Researcher: The target is a Flammeovirga lipoprotein: MNCRFLFYTLLSLITISLFTTCSDDEHQMVFEKIITSEPTLVENGEIIQFVDSTVLKLNIEEEKVFGEFDWNTSNTERISGKLIGTIHDNVIKAICSYEQGGSLIREEKVIKLGKNFAHFRIGGKMKLQDGVYLYSSNDENVEYGAKIPRKF

The starting minibinder is: MSERDRENKEEFRFELRKAKERIQDYLSRPSSLYLYEIERALKQIEDHFDEGEVLERIDKFEEIAEAYLGGDKAKEIAEDLRDAYRELRSR

A model of the two together, with the target as the first chain:
């Protein structure tokens, strides 16, 4: 039996397995924005600099969206949540579930996808309905915030 | 603090975070001074929520935010906070 042939067959099987695993990872999109403010002197003599980060991870299967949202800002409680929703015409409507102050919060996130970025709906009134904060208007004048570039 | 007041404070914390999200999106190149003063003003509203004078503290927030965001954006955010506060207190 030729050892080279067996070796190539084993590499092919390993490559197929890795490709299947990489294919699952390649379906995940990762968007990341890190904003670093300029240093400044405050009244108590300290020099401060704020670092804010947003990480959005999305897996999209047909019209279904599953994801993770992480928003970490200076001097505030970090938001780390799970997203479940749908996508239509590059607009995601998902419910983000996270903990704040010991309470479970559920809020709607509206996310517009571009080729190499994502950005969230900003503004617009929200109402608490059956334990979920939902946008109370579906106006055609939806404002979207800063673009979050795609990293993977 | 009563249980209702605690629940109102927690719901209002959601509104304060939404305000911070909007402010950070408006400040494409934020300075630490803007963030420090604006976040400090929002924290004053939160920390003193159960002590009264919330509308007055929102007015102070608007004044500070106007210096960095301009009057239209600062007013829009402040009015949303006022509306949320009034709605919570009317329950």

Modeller: Every structure and binding outcome here comes from prediction, not measurement.

Researcher: What about mutating binder lysine 20 to aspartate, aspartate 25 to glutamate and tyrosine 36 to arginine?

Modeller: Lys20 touches target Trp71, Asp25 pairs with target Lys33, and Tyr36 covers target Val42, Ile48 and Phe50. The variant is predicted to be neutral, so the starting design remains our template, the best so far. The Trp71 and Lys33 contacts go and Arg36 keeps only Phe50, but a new hydrogen bond from binder Tyr26 to target Glu143 may compensate.

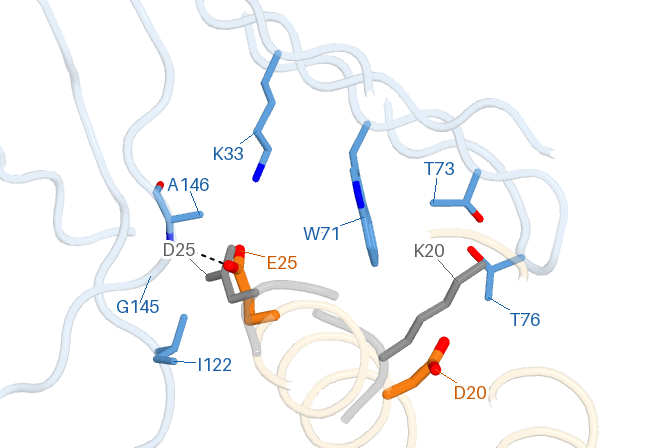
Aspartate 25 to glutamate and lysine 20 to aspartate, old side chains gray and new orange, near target Lys33 and Trp71 in blue. These views use one predicted model apiece and draw its polar contacts as dashes; the text counts only contacts that most of the models share.

Researcher: Phenylalanine 14 to leucine, arginine 22 to glutamine and proline 30 to serine?

Modeller: Phe14 nestles among target Ile105, Glu107, Met126 and Tyr133; Arg22 and Pro30 meet target Gly123 and Ile35. This scores far below the template, with no reliable placement. Leucine may underfill the ring's site, though the mutations aren't separated.

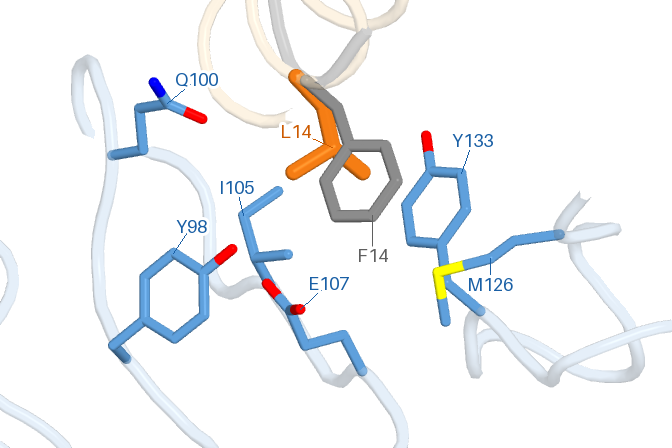
Phenylalanine 14 to leucine, overlaid on the template pose near target Ile105 and Tyr133.

Researcher: Glutamate 11 to aspartate, lysine 18 to aspartate and leucine 35 to lysine?

Modeller: Glu11 grazes target Leu128, Lys18 pairs with target Glu107, and Leu35 contacts target Phe50. The predicted loss is large and the docking uncertain. Asp18 plausibly turns attraction to Glu107 into repulsion.

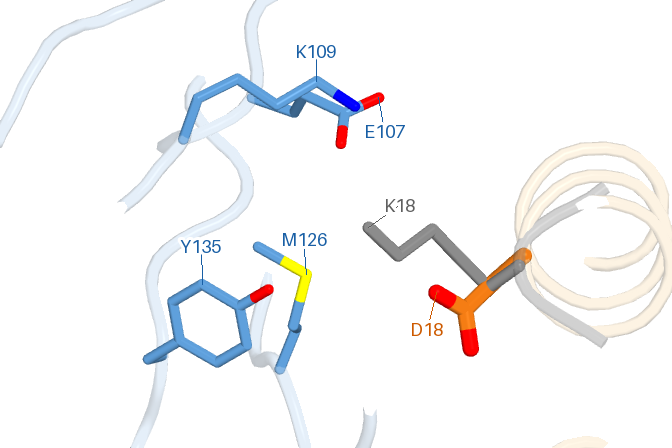
Lysine 18 to aspartate, overlaid on the template pose near target Glu107.

Researcher: Arginine 17 to lysine and glutamate 21 to asparagine?

Modeller: Both touch target Trp71, forming salt bridges with target Glu107 and Lys109 respectively. The pair is computed to be strongly unfavorable. No dependable complex emerges, perhaps because both bridges are disturbed together.

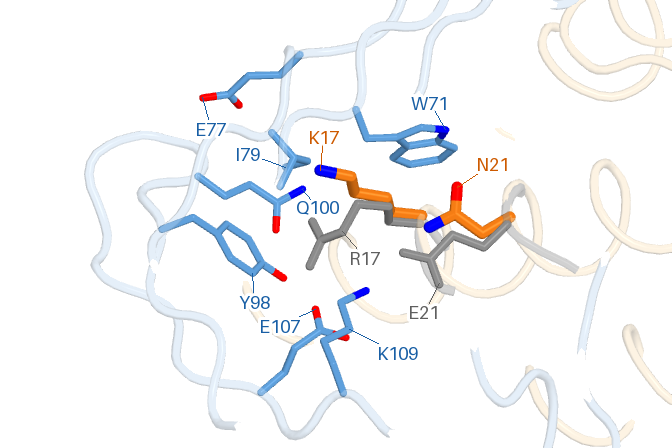
Arginine 17 to lysine and glutamate 21 to asparagine, overlaid on the template pose near target Trp71, Glu107 and Lys109.

Researcher: Glutamate 11 to lysine, phenylalanine 14 to isoleucine and leucine 33 to phenylalanine?

Modeller: Phe14 fills its largely hydrophobic site, while Glu11 and Leu33 skim target Leu128 and Thr40. This is predicted to be severely deleterious, leaving the pose unresolved. Branched isoleucine may be a poor substitute for a flat ring.

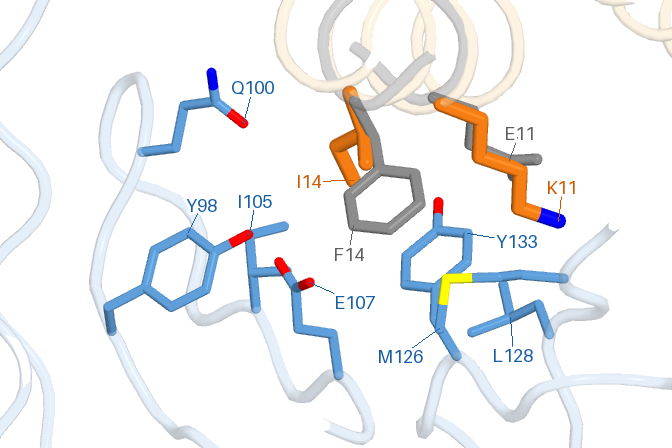
Phenylalanine 14 to isoleucine and glutamate 11 to lysine, overlaid on the template pose near target Leu128 and Tyr133.

Researcher: Tyrosine 26 to leucine and serine 32 to tryptophan?

Modeller: Tyr26 brushes target Ile122; Ser32 hydrogen-bonds to target Ser37 and lies against target Ile48 and Phe50. The variant scores far below the template and finds no convincing fit. Tryptophan is probably too bulky there.

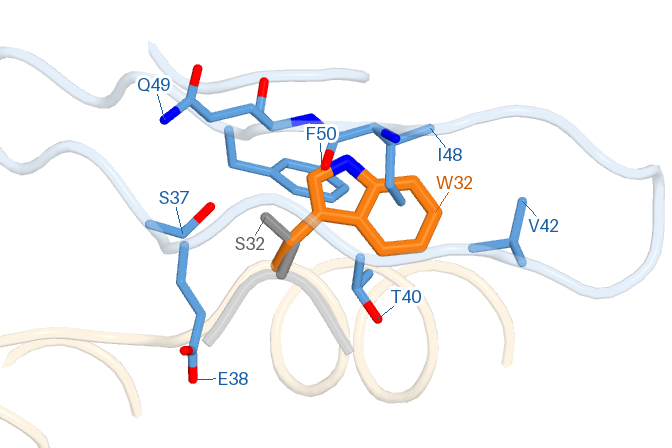
Serine 32 to tryptophan, overlaid on the template pose near target Ile48 and Phe50.

Researcher: Phenylalanine 14 to glutamate and arginine 17 to phenylalanine?

Modeller: Both contact target Glu107, and Arg17 hydrogen-bonds to target Tyr98. A large predicted loss follows, without a trustworthy pose. Putting an acid among hydrophobic residues, beside Glu107, is likely costly.

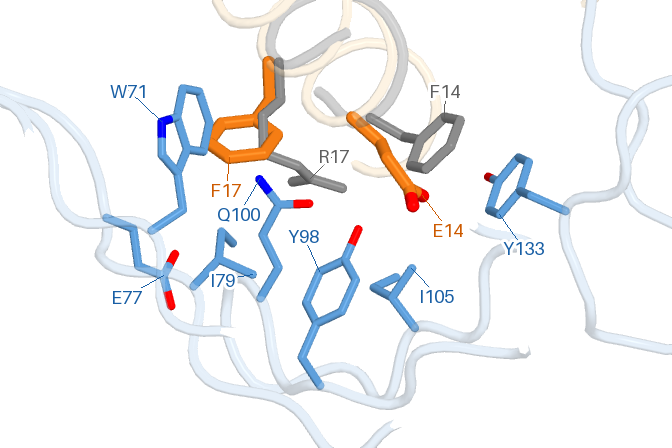
Arginine 17 to phenylalanine and phenylalanine 14 to glutamate, overlaid on the template pose near target Tyr98 and Ile105.

Researcher: Arginine 17 to methionine, glutamine 24 to tyrosine and aspartate 25 to glutamate?

Modeller: Arg17 reaches target Trp71, Ile79, Tyr98 and Glu107; Gln24 and Asp25 engage target Asp52 and Lys33. This is computed to be favorable and becomes the template. Met17 and Tyr24 both lean on Trp71, which may outweigh the lost polar bonds. Glu25 still hydrogen-bonds to the target's Ala146 backbone.

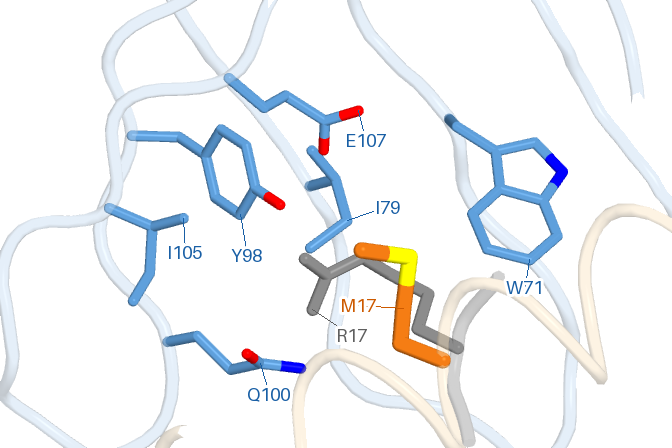
Arginine 17 to methionine near target Trp71 and Tyr98.

Researcher: Leucine 33 to lysine and leucine 35 to arginine?

Modeller: Leu33 grazes target Thr40, and Leu35 rests on target Phe50. The pair is predicted to be beneficial and is carried forward. Lys33 makes no lasting contact, while Arg35 keeps Phe50 and adds a salt bridge to target Asp52. Its long stem and charged tip seem to suit those neighbors.

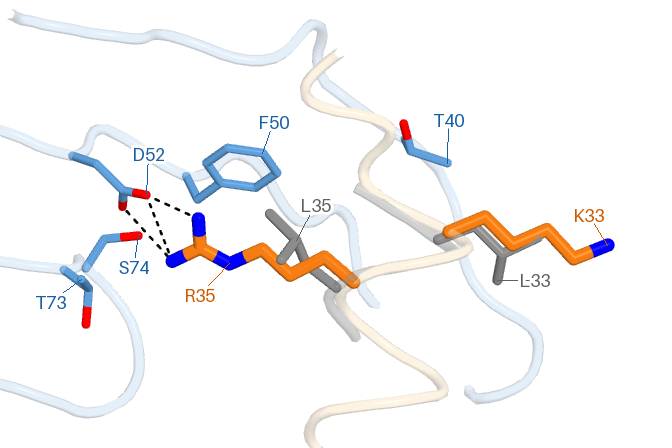
Leucine 35 to arginine and leucine 33 to lysine near target Thr40, Phe50 and Asp52.

Researcher: Proline 30 to alanine, glutamate 39 to phenylalanine and arginine 40 to glycine?

Modeller: Pro30 touches target Ile35, Ser37 and Phe50, Glu39 skims target Thr76, and Arg40 pairs with target Glu43. The variant scores level with the template, which stays. Positions 30 and 40 lose contact while Phe39 meets target Asn75, suggesting the losses are minor or offset.

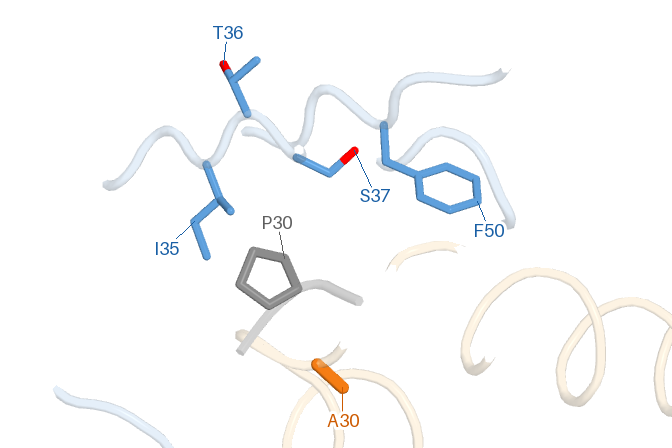
Proline 30 to alanine near target Ile35 and Phe50.

Researcher: Glutamate 10 to serine, glutamate 25 to asparagine and arginine 35 to tyrosine?

Modeller: These bond to target Ser103, Ala146 and Asp52 respectively. The prediction is neutral, so none is kept. Ser10 loses contact, Asn25 preserves the backbone bond, and Tyr35 retains target Phe50. The Asp52 bridge appears dispensable here.

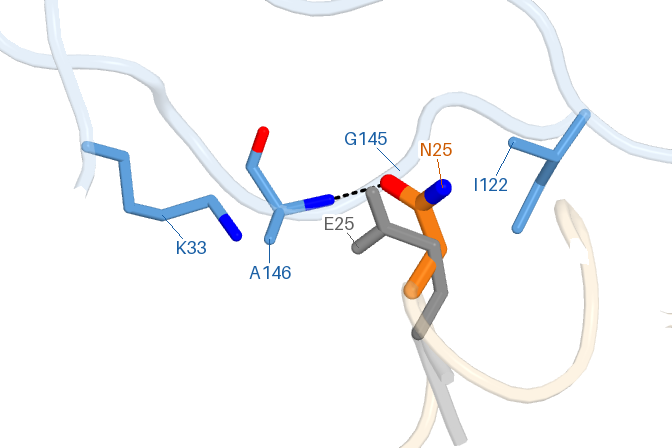
Glutamate 25 to asparagine near target Ile122 and Ala146.

Researcher: Methionine 17 to glutamine, arginine 35 to glutamate and aspartate 80 to asparagine?

Modeller: Met17 lies against target Trp71, Glu77 and Ile79, Arg35 pairs with target Asp52, and Asp80 brushes target Lys125. The combination is computed to be highly unfavorable, with no settled placement. Glu35 may repel Asp52, and polar Gln17 may weaken hydrophobic packing.

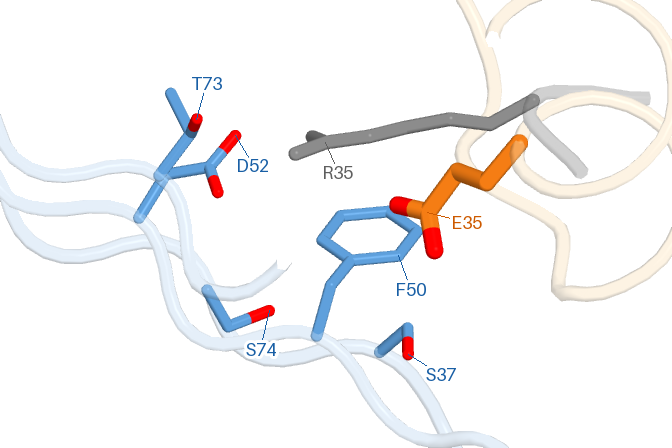
Arginine 35 to glutamate, overlaid on the template pose near target Asp52.

Researcher: Glutamate 11 to leucine and phenylalanine 14 to glutamine?

Modeller: Glu11 contacts target Leu128, and Phe14 still sits by target Met126 and Tyr133. The predicted loss is large. The binder adopts a different pose where neither new residue holds contact, consistent with Phe14 being an anchor.

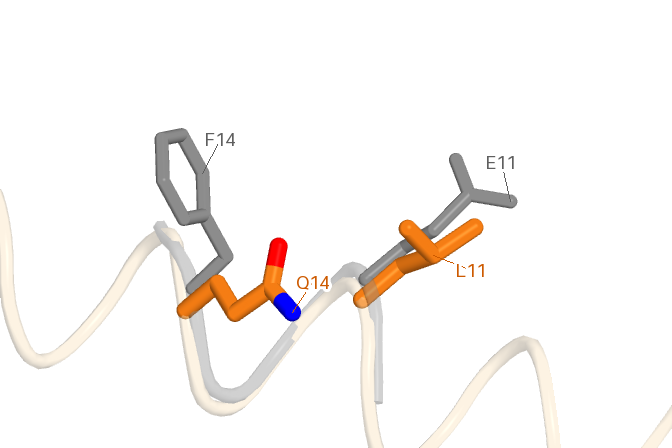
Phenylalanine 14 to glutamine and glutamate 11 to leucine, with the template overlaid on the new pose and no target residue close enough to draw.

Researcher: Glutamate 15 to histidine, proline 30 to asparagine and serine 32 to valine?

Modeller: Glu15 grazes target Met126, Pro30 touches target Ile35, and Ser32 hydrogen-bonds to target Ser37 and Glu38. This scores above the template and replaces it. His15 and Asn30 make only glancing contacts, while Val32 fits against target Thr40, Ile48 and Phe50. That compact hydrophobic fit may help, as may a new bridge from binder Arg22 to target Glu143.

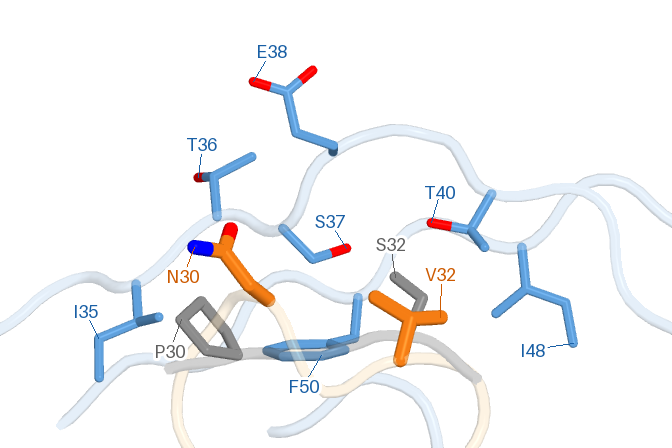
Serine 32 to valine and proline 30 to asparagine near target Glu38, Ile48 and Phe50.

Researcher: Arginine 22 to serine and arginine 35 to isoleucine?

Modeller: The arginines pair with target Glu143 and Asp52. Replacing them is predicted to be strongly deleterious. Both bridges vanish, though Ile35 keeps target Phe50. Since tyrosine was tolerated at 35, losing Arg22 or introducing isoleucine's shape may matter more than the Asp52 bridge.

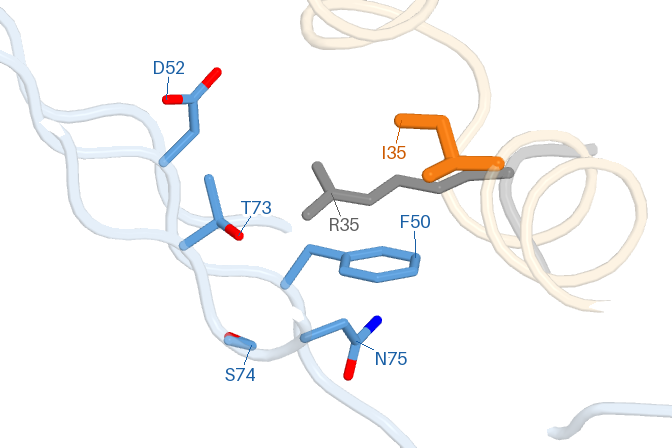
Arginine 35 to isoleucine near target Phe50 and Asp52.

Researcher: Lysine 18 to isoleucine and glutamate 21 to leucine?

Modeller: They form bridges with target Glu107 and Lys109 respectively. The variant scores below the template. Leu21 still touches target Trp71, but Ile18 hardly reaches Glu107, and neither offers the complementary charge this patch seems to prefer.

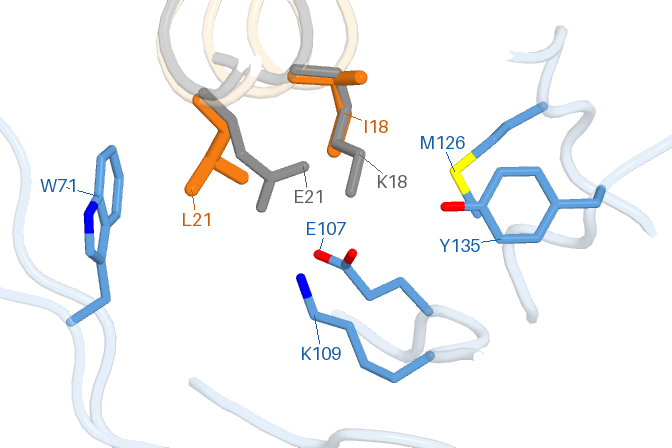
Lysine 18 to isoleucine and glutamate 21 to leucine near target Glu107 and Lys109.

Researcher: Glutamate 76 to lysine and arginine 91 to lysine?

Modeller: Neither consistently touches the target. The mutations are predicted to be neutral, and the template stands. Both lysines also stay off the interface, which probably explains it.

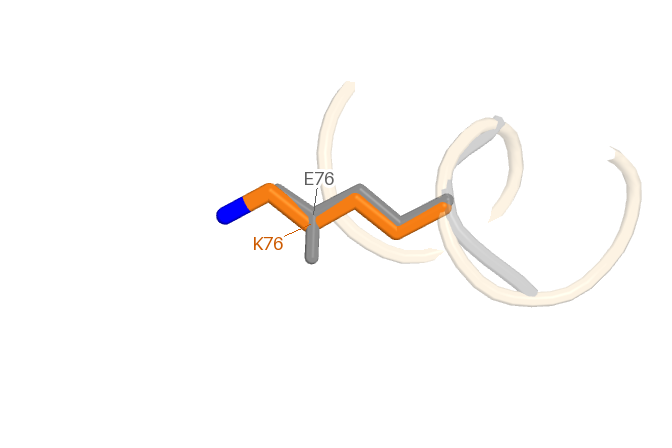
Glutamate 76 to lysine, with no target residue close enough to draw.

Researcher: Which design is best overall?

Modeller: The one carrying His15, Met17, Tyr24, Glu25, Asn30, Val32, Lys33 and Arg35, which scores far above the start with a confidently predicted interface: MSERDRENKEEFRFHLMKAKERIYEYLSRNSVKYRYEIERALKQIEDHFDEGEVLERIDKFEEIAEAYLGGDKAKEIAEDLRDAYRELRSR

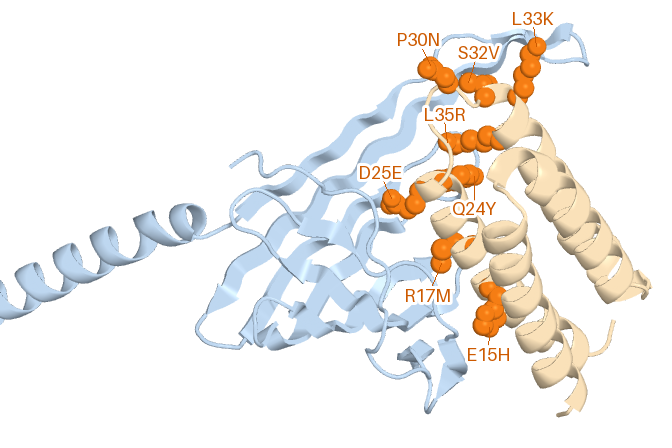
The final complex, target pale blue and binder pale orange, with mutated side chains as orange spheres.

Researcher: What does this target want from a binder?

Modeller: Mutations always came in groups, so individual roles are inferred. On the binder's first helix, the predictions favor aromatic Phe14 against target Ile105, Met126 and Tyr133, with hydrophobic Met17 and aromatic Tyr24 around target Trp71. They also favor matched charges: Lys18, Glu21 and Arg22 opposite target Glu107, Lys109 and Glu143.

On the second helix, they favor compact Val32 and Tyr36 over target Ile48, and arginine or tyrosine at 35 against target Phe50. They argue against replacing Phe14, putting something as bulky as tryptophan at 32, stripping the matched charges, or placing acids at 18 or 35, where they would face the target's own.